# A nanobody against a Streptomyces Greek key protein

The surface this nanobody covers is a patch of strands and loops near the C-terminal end of a beta/gamma crystallin 'Greek key' domain-containing protein from Streptomyces. Hydrophobic side chains lie there among charged ones. Every structure and binding effect described here is computed, not measured.

The target: MKNLRKALAVAVAAAALCTTFATPAHAGRGSFAYRVDGWFEVFEIHDPEDGRCYNTLLGEAHGPANHTDRVAVLHRGTDCHDGAIVTFVEPGQWAPDHFGSVRFLVR

The starting nanobody: QVQLVESGGGLVQAGGSLRLSCAASGIISSIISMAWYRQDPGKQRALVARILDNGNIKYDDSVKGRFTISRDNAKNTVHLQMNSLKPEDTAVYYCNAVDRRDYEEYWGQGTQVTVSS

Structure prediction before any mutation:
Amino acid sequence: MKNLRKALAVAVAAAALCTTFATPAHAGRGSFAYRVDGWFEVFEIHDPEDGRCYNTLLGEAHGPANHTDRVAVLHRGTDCHDGAIVTFVEPGQWAPDHFGSVRFLVR
Amino acid sequence: QVQLVESGGGLVQAGGSLRLSCAASGIISSIISMAWYRQDPGKQRALVARILDNGNIKYDDSVKGRFTISRDNAKNTVHLQMNSLKPEDTAVYYCNAVDRRDYEEYWGQGTQVTVSS
């Protein structure tokens, strides 16, 4: 005995997977670029969501360039722990600092 | 949640001094940063000075040695002592605070500083 509800559920799930990606209500514009020790590639965070913590890829990062319209808050270590703030990086500015995570101020 | 009230702006001759003050009220136990920004007509606000709750301070290069940011812990007030003022220091100055819980910025209404030659 095959259940007609299983066929309908599959169709609904497929339709849900086609939903457009929603833009965050509060997000910066531009890119935040950084380097990771031992890697030649420049890594980027595009249009960062306000207040969201971003862990740097592949390890400890350094030398961020903030080409976004948001102030960036650099943290030592992952997960943007409160006691680990290194510095703030203004829009259009660069910092020499090492960091492990970054959060952008909520406008 | 957080309200900021600036005072101390005004008109002063070049070479003079002003002291800006900003008092924070509301839910203030979670403030990690207080700062002064300036805005010129048609431009984005630019950082002048920032003080963190850990005591770390950053100045814009154009004001180093002339301006001093300080925090009065007892009154939750930040001050900007502006010495050796120049006509190019003329701007609207805004107090800014950042709450650690949501990383939200709060802004005062601004205070005009005018430095005549």

Numbering is sequential along each chain, with no antibody scheme. Each round is compared with the parent, the best design so far.

## Round 1: L52Y

The binder's L52, in CDR2, rests against target F88. Does L52Y reduce affinity?

Prediction: Yes, sharply. The variant has no dependable docked position, perhaps because tyrosine is too bulky here.

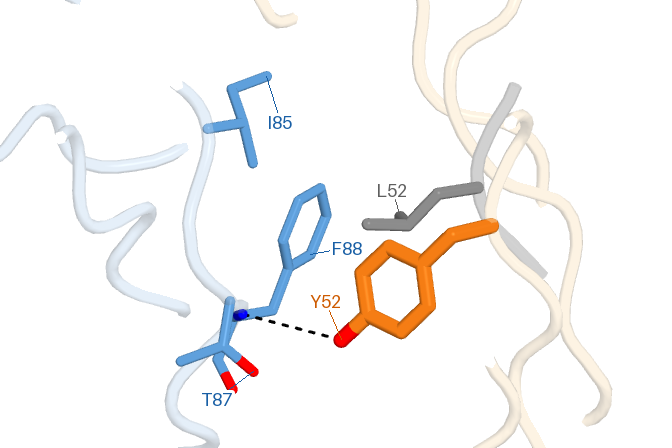
L52Y near target I85, T87 and F88, with the old side chain gray, the new one orange and target residues blue. Only one of the repeated predictions is pictured each time, with dashes for its possible hydrogen bonds; the text goes by what most predictions agree on, which may be fewer bonds.

## Round 2: Y103L

In CDR3, the binder's Y103 lies against target V73, R103 and L105, hydrogen-bonds to H75 and pairs its backbone with V106. What affinity change is expected for Y103L?

Prediction: A large decrease, with no clear binding mode. Leucine is hydrophobic but lacks the ring and the hydroxyl, and either could matter.

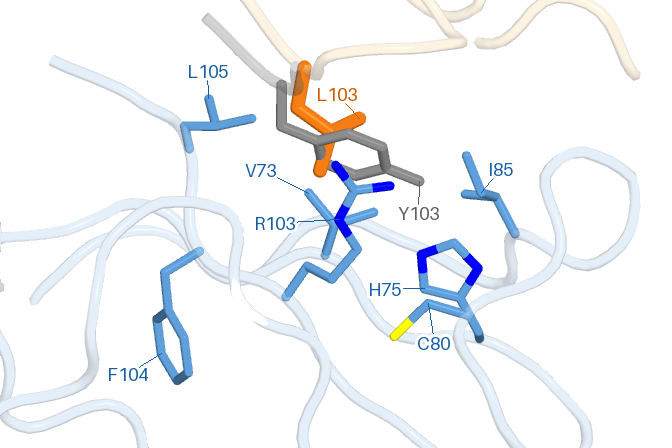
Y103L near target V73, H75, R103 and L105.

## Round 3: Y103V

Y103V puts a short, branched side chain in place of the tyrosine that spans target V73, H75 and L105. Does it gain or lose affinity?

Prediction: It loses heavily, and its placement is uncertain. Valine probably cannot reach across the patch.

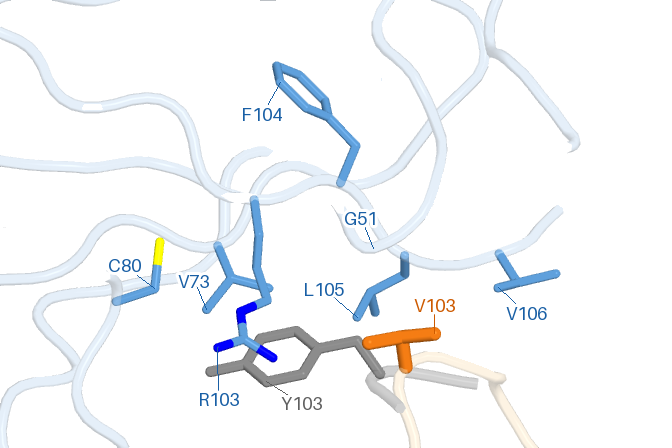
Y103V near target V73, R103, L105 and V106.

## Round 4: Y103M

Methionine offers a flexible chain where tyrosine meets target V73, R103 and L105. Does Y103M leave binding intact?

Prediction: No, it badly impairs it. No reliable complex emerges, suggesting that length cannot substitute for a flat ring.

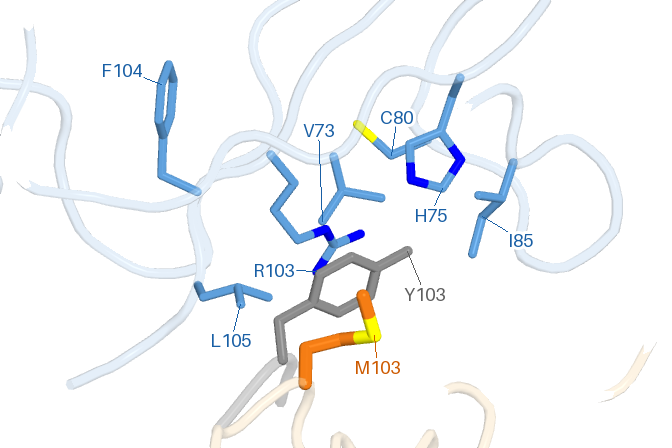
Y103M, laid onto the parent's pose, near target V73, H75 and L105.

## Round 5: R100S/Y103H

The binder's R100, in CDR3, only grazes target D82, while its Y103 hydrogen-bonds to target H75. Does R100S/Y103H reduce affinity?

Prediction: Yes, greatly, leaving the docking unresolved. Histidine's ring may be too small and polar, though this round alone cannot separate the swaps.

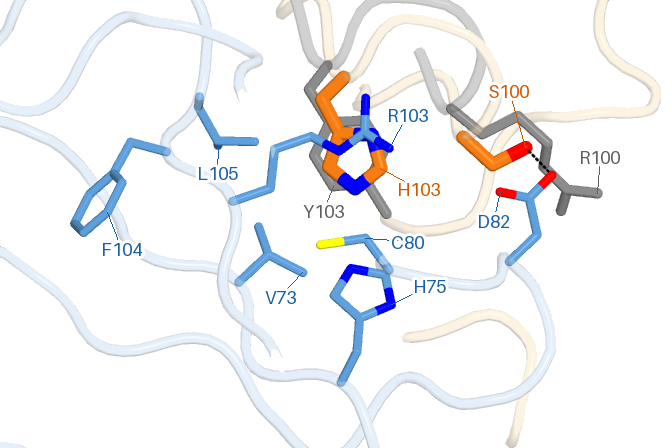
R100S/Y103H near target V73, H75, D82 and L105.

## Round 6: V98M

The binder's V98, in CDR3, contacts target L105. What should V98M do to affinity?

Prediction: Lower it steeply. The variant finds no settled position, possibly because the longer chain crowds the interface.

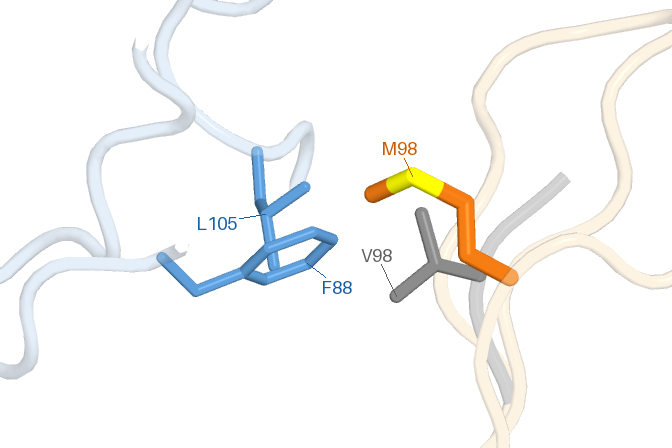
V98M, laid onto the parent's pose, near target F88 and L105.

## Round 7: V98P/Y103K

V98P/Y103K replaces two binder residues that both touch target L105. Is affinity gained or lost?

Prediction: Much is lost, along with any definite binding mode. Proline could distort CDR3, and lysine brings positive charge near target R103. Either might be responsible.

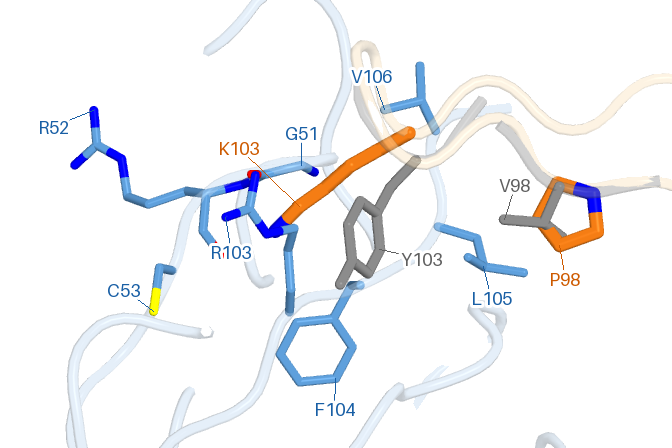
V98P/Y103K, laid onto the parent's pose, near target R103, L105 and V106.

## Round 8: N56K/Y103I

The binder's N56, in CDR2, has no steady partner, whereas its Y103 has several, including target V73 and H75. Does binding survive N56K/Y103I?

Prediction: No, it suffers badly, and the complex is poorly defined. Losing the ring would fit earlier rounds, but N56K is never tested alone.

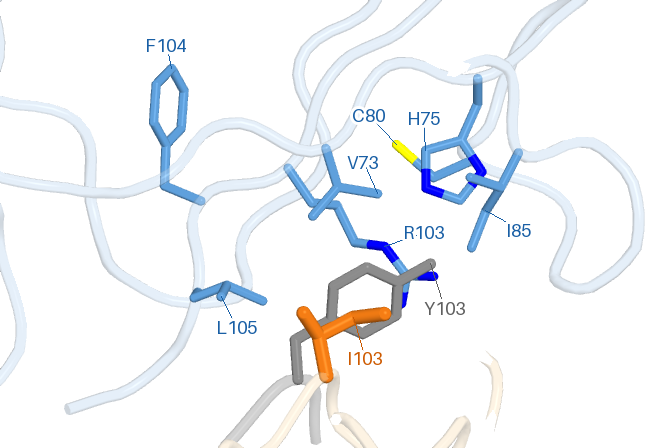
Y103I near target V73, H75, R103 and L105.

## Round 9: R100S

Here the binder's R100, which brushes target D82, changes by itself. Does R100S reduce affinity?

Prediction: No, it raises it, and R100S enters the parent. Serine also just skims D82, so the contacts do not explain the gain. The result does point to Y103H as the likely problem in round 5.

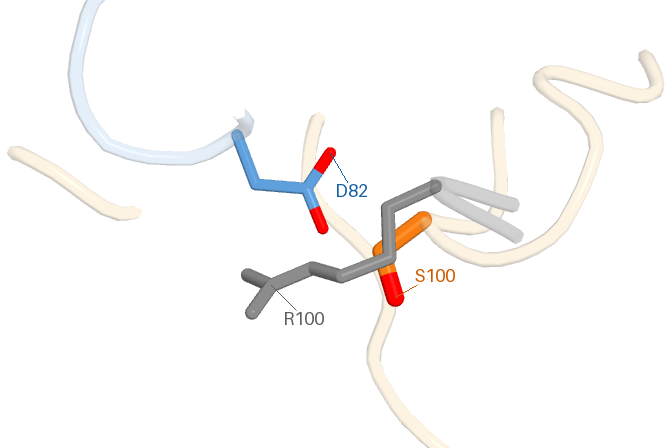
R100S beside target D82.

## Round 10: R50K

The binder's R50, in CDR2, leans on target F88 and forms a salt bridge with E90. What change is expected from R50K?

Prediction: A large drop in affinity, with no trustworthy pose. Lysine keeps the charge, so arginine's reach and flat guanidinium group probably matter too.

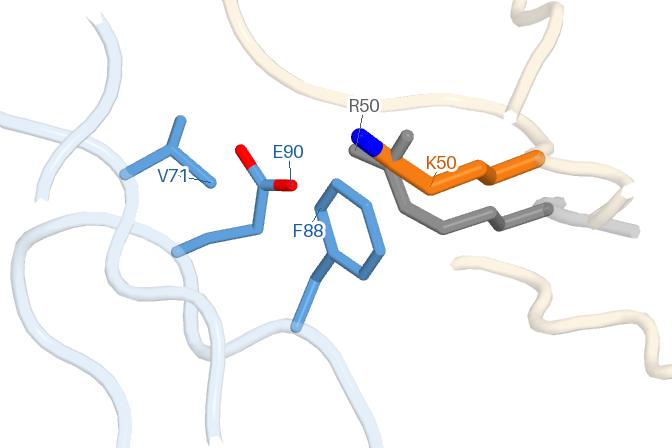
R50K near target V71, F88 and E90.

## Round 11: S100Y

The parent's S100 makes only glancing contact with target D82. Does S100Y gain or lose affinity?

Prediction: It loses a great deal. Tyrosine presses against D82 and binder V98 reaches target F88, but binder E105 loses its backbone hydrogen bond to target V106. The extra bulk may pull CDR3 out of alignment.

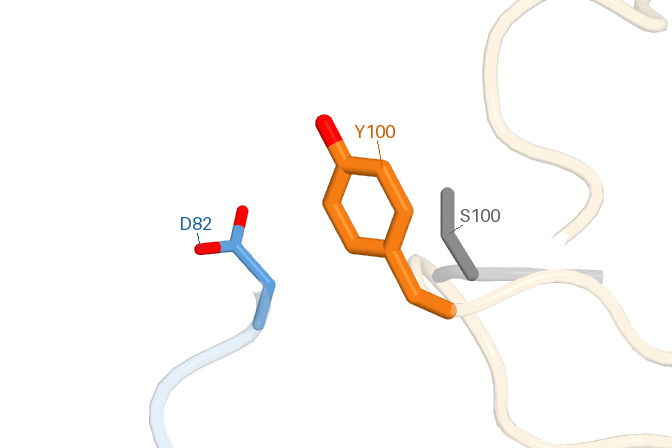
S100Y beside target D82.

## Round 12: S33R/E105S

In CDR1, the binder's S33 touches target F88. In CDR3, its E105 lies against target L105 and pairs backbones with V106. Does S33R/E105S leave binding intact?

Prediction: No, it is severely impaired, and the docking is uncertain. Arginine may crowd F88, or serine may offer L105 too little surface.

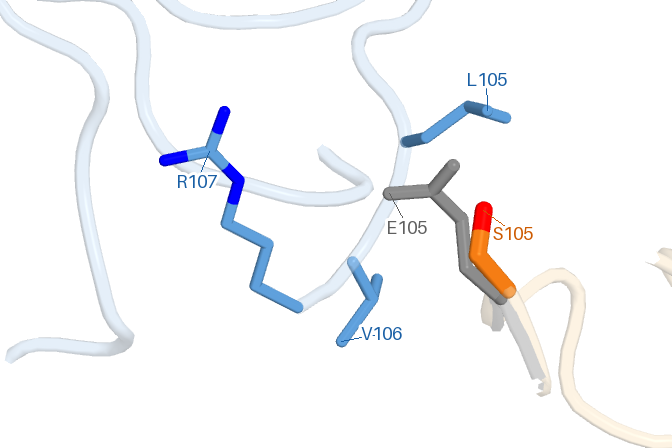
E105S, laid onto the parent's pose, near target L105, V106 and R107.

## Round 13: Y103W

The parent's Y103 covers target V73, H75, R103 and L105, with hydrogen bonds to H75 and the V106 backbone. Does Y103W reduce affinity?

Prediction: No, it increases it, and the swap is kept. Tryptophan gives up H75, retains the other contacts and adds target I85. Binder I32 now meets target F88, and binder N56 hydrogen-bonds to the backbone of target V86. A broad aromatic face seems to matter more than tyrosine's hydroxyl.

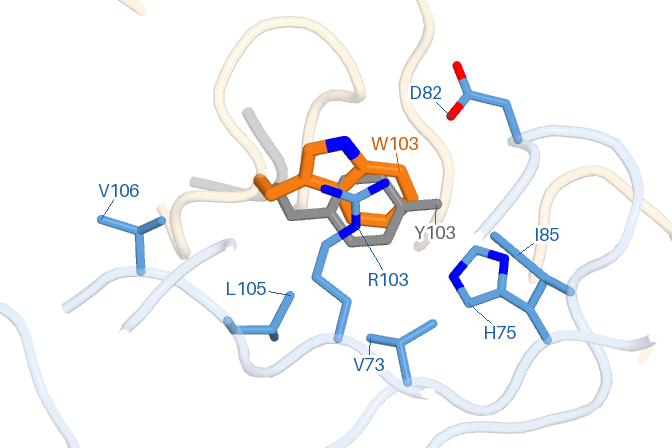
Y103W near target V73, H75, I85, R103 and L105.

## Round 14: R50N/E104Y

The binder's R50 engages target F88 and E90, and its E104, in CDR3, touches target V106. How is R50N/E104Y expected to change affinity?

Prediction: A large decrease, with no stable placement. Short, neutral asparagine cannot form the salt bridge, a plausible cause, though E104Y may contribute.

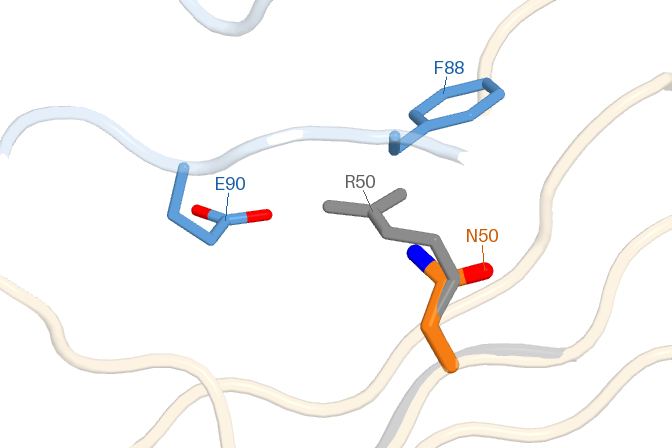
R50N, laid onto the parent's pose, near target F88 and E90.

## Round 15: L52I/E104R

The binder's L52 sits against target F88, and its E104 against target V106. Does L52I/E104R gain or lose affinity?

Prediction: It gains, and both swaps carry forward. I52 spans target I85, T87 and F88, while R104 still touches V106. Binder V98 picks up target F88 as binder I32 leaves it, and binder E105 loses its backbone bond to target V106.

Isoleucine's branching may suit this surface, or the charge reversal may help, but neither swap is isolated. Losing the E105 bond evidently need not be costly, so it may not fully explain round 11.

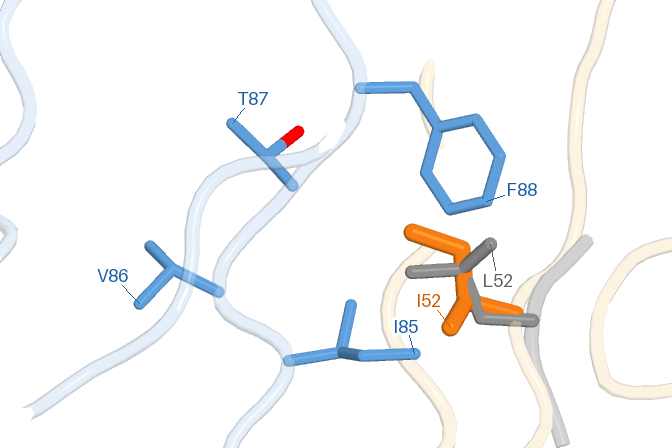
L52I near target I85, V86, T87 and F88.

## Round 16: R50Y

R50Y puts a neutral ring where the binder's arginine bridges to target E90 and touches F88. Is binding preserved?

Prediction: No, it is much weaker. Tyrosine stays against F88 and hydrogen-bonds to target T87 and the F88 backbone, but the salt bridge disappears. Binder V98 also loses target F88, and binder W103 loses target L105. The new bonds apparently cannot compensate.

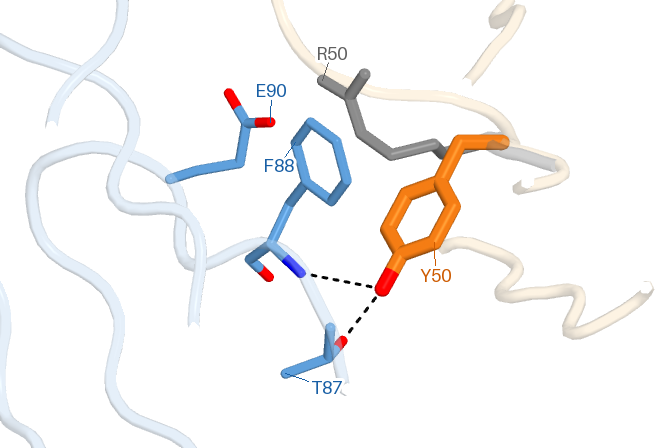
R50Y near target T87, F88 and E90.

## Round 17: S33L

The binder's small S33 sits beside the ring of target F88. Does S33L reduce affinity?

Prediction: Yes, substantially. Leucine keeps that contact, binder I32 shifts from target I85 to F88, and binder R50 gains hydrogen bonds to target T87 and the F88 backbone. However, framework Y37 loses both its packing and its hydrogen bond with target E90. The larger side chain probably nudges the binder out of place.

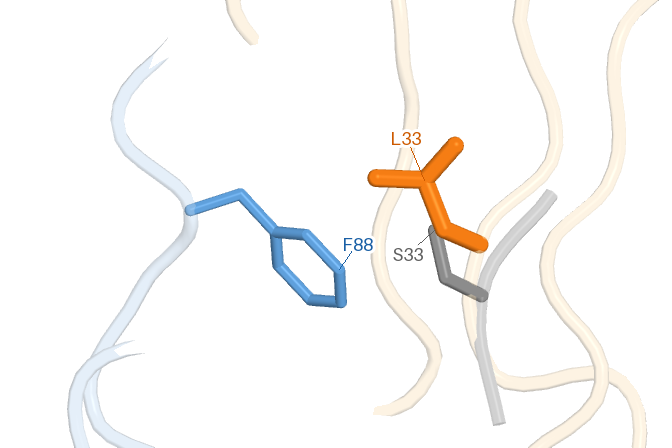
S33L beside target F88.

## The resulting design

The best design comes from round 15 and carries L52I/R100S/Y103W/E104R. It is predicted to bind far better than the start, with a confidently modelled interface.

Its sequence: QVQLVESGGGLVQAGGSLRLSCAASGIISSIISMAWYRQDPGKQRALVARIIDNGNIKYDDSVKGRFTISRDNAKNTVHLQMNSLKPEDTAVYYCNAVDSRDWREYWGQGTQVTVSS

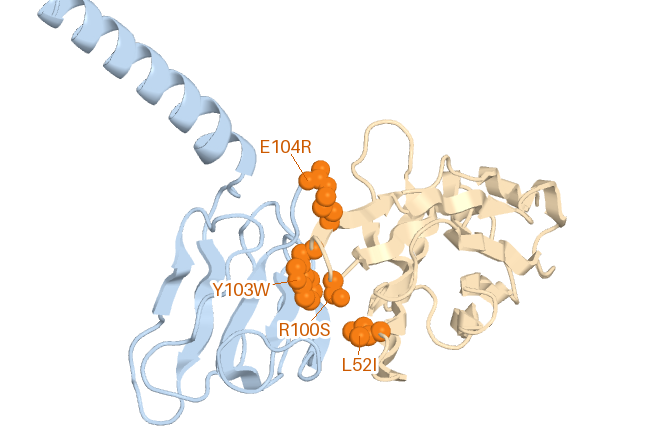
The final complex, with the target pale blue, the binder pale orange and the changed side chains as orange spheres.

## What this target wants

The predictions favor a large aromatic at binder position 103, with tryptophan the best tried. It covers target V73, I85, R103 and L105 while its backbone pairs with V106. Every variant with an aliphatic residue, histidine or lysine there fares far worse.

They also favor arginine at binder position 50, lying against target F88 and bridging to E90, which framework Y37 and L47 also contact. Even lysine is a poor substitute.

Around target F88, modest side chains do best: the binder's S33, V98 and an aliphatic residue at 52. The final design pairs I52 with R104, and its N54, N56 and K58 hydrogen-bond to the backbone of target I85, V86 and F88, respectively. At binder position 100, serine outperforms both larger residues.

The predictions argue against extra bulk at binder positions 33, 52, 98 and 100, and against trading the hold on target E90 for new hydrogen bonds nearby.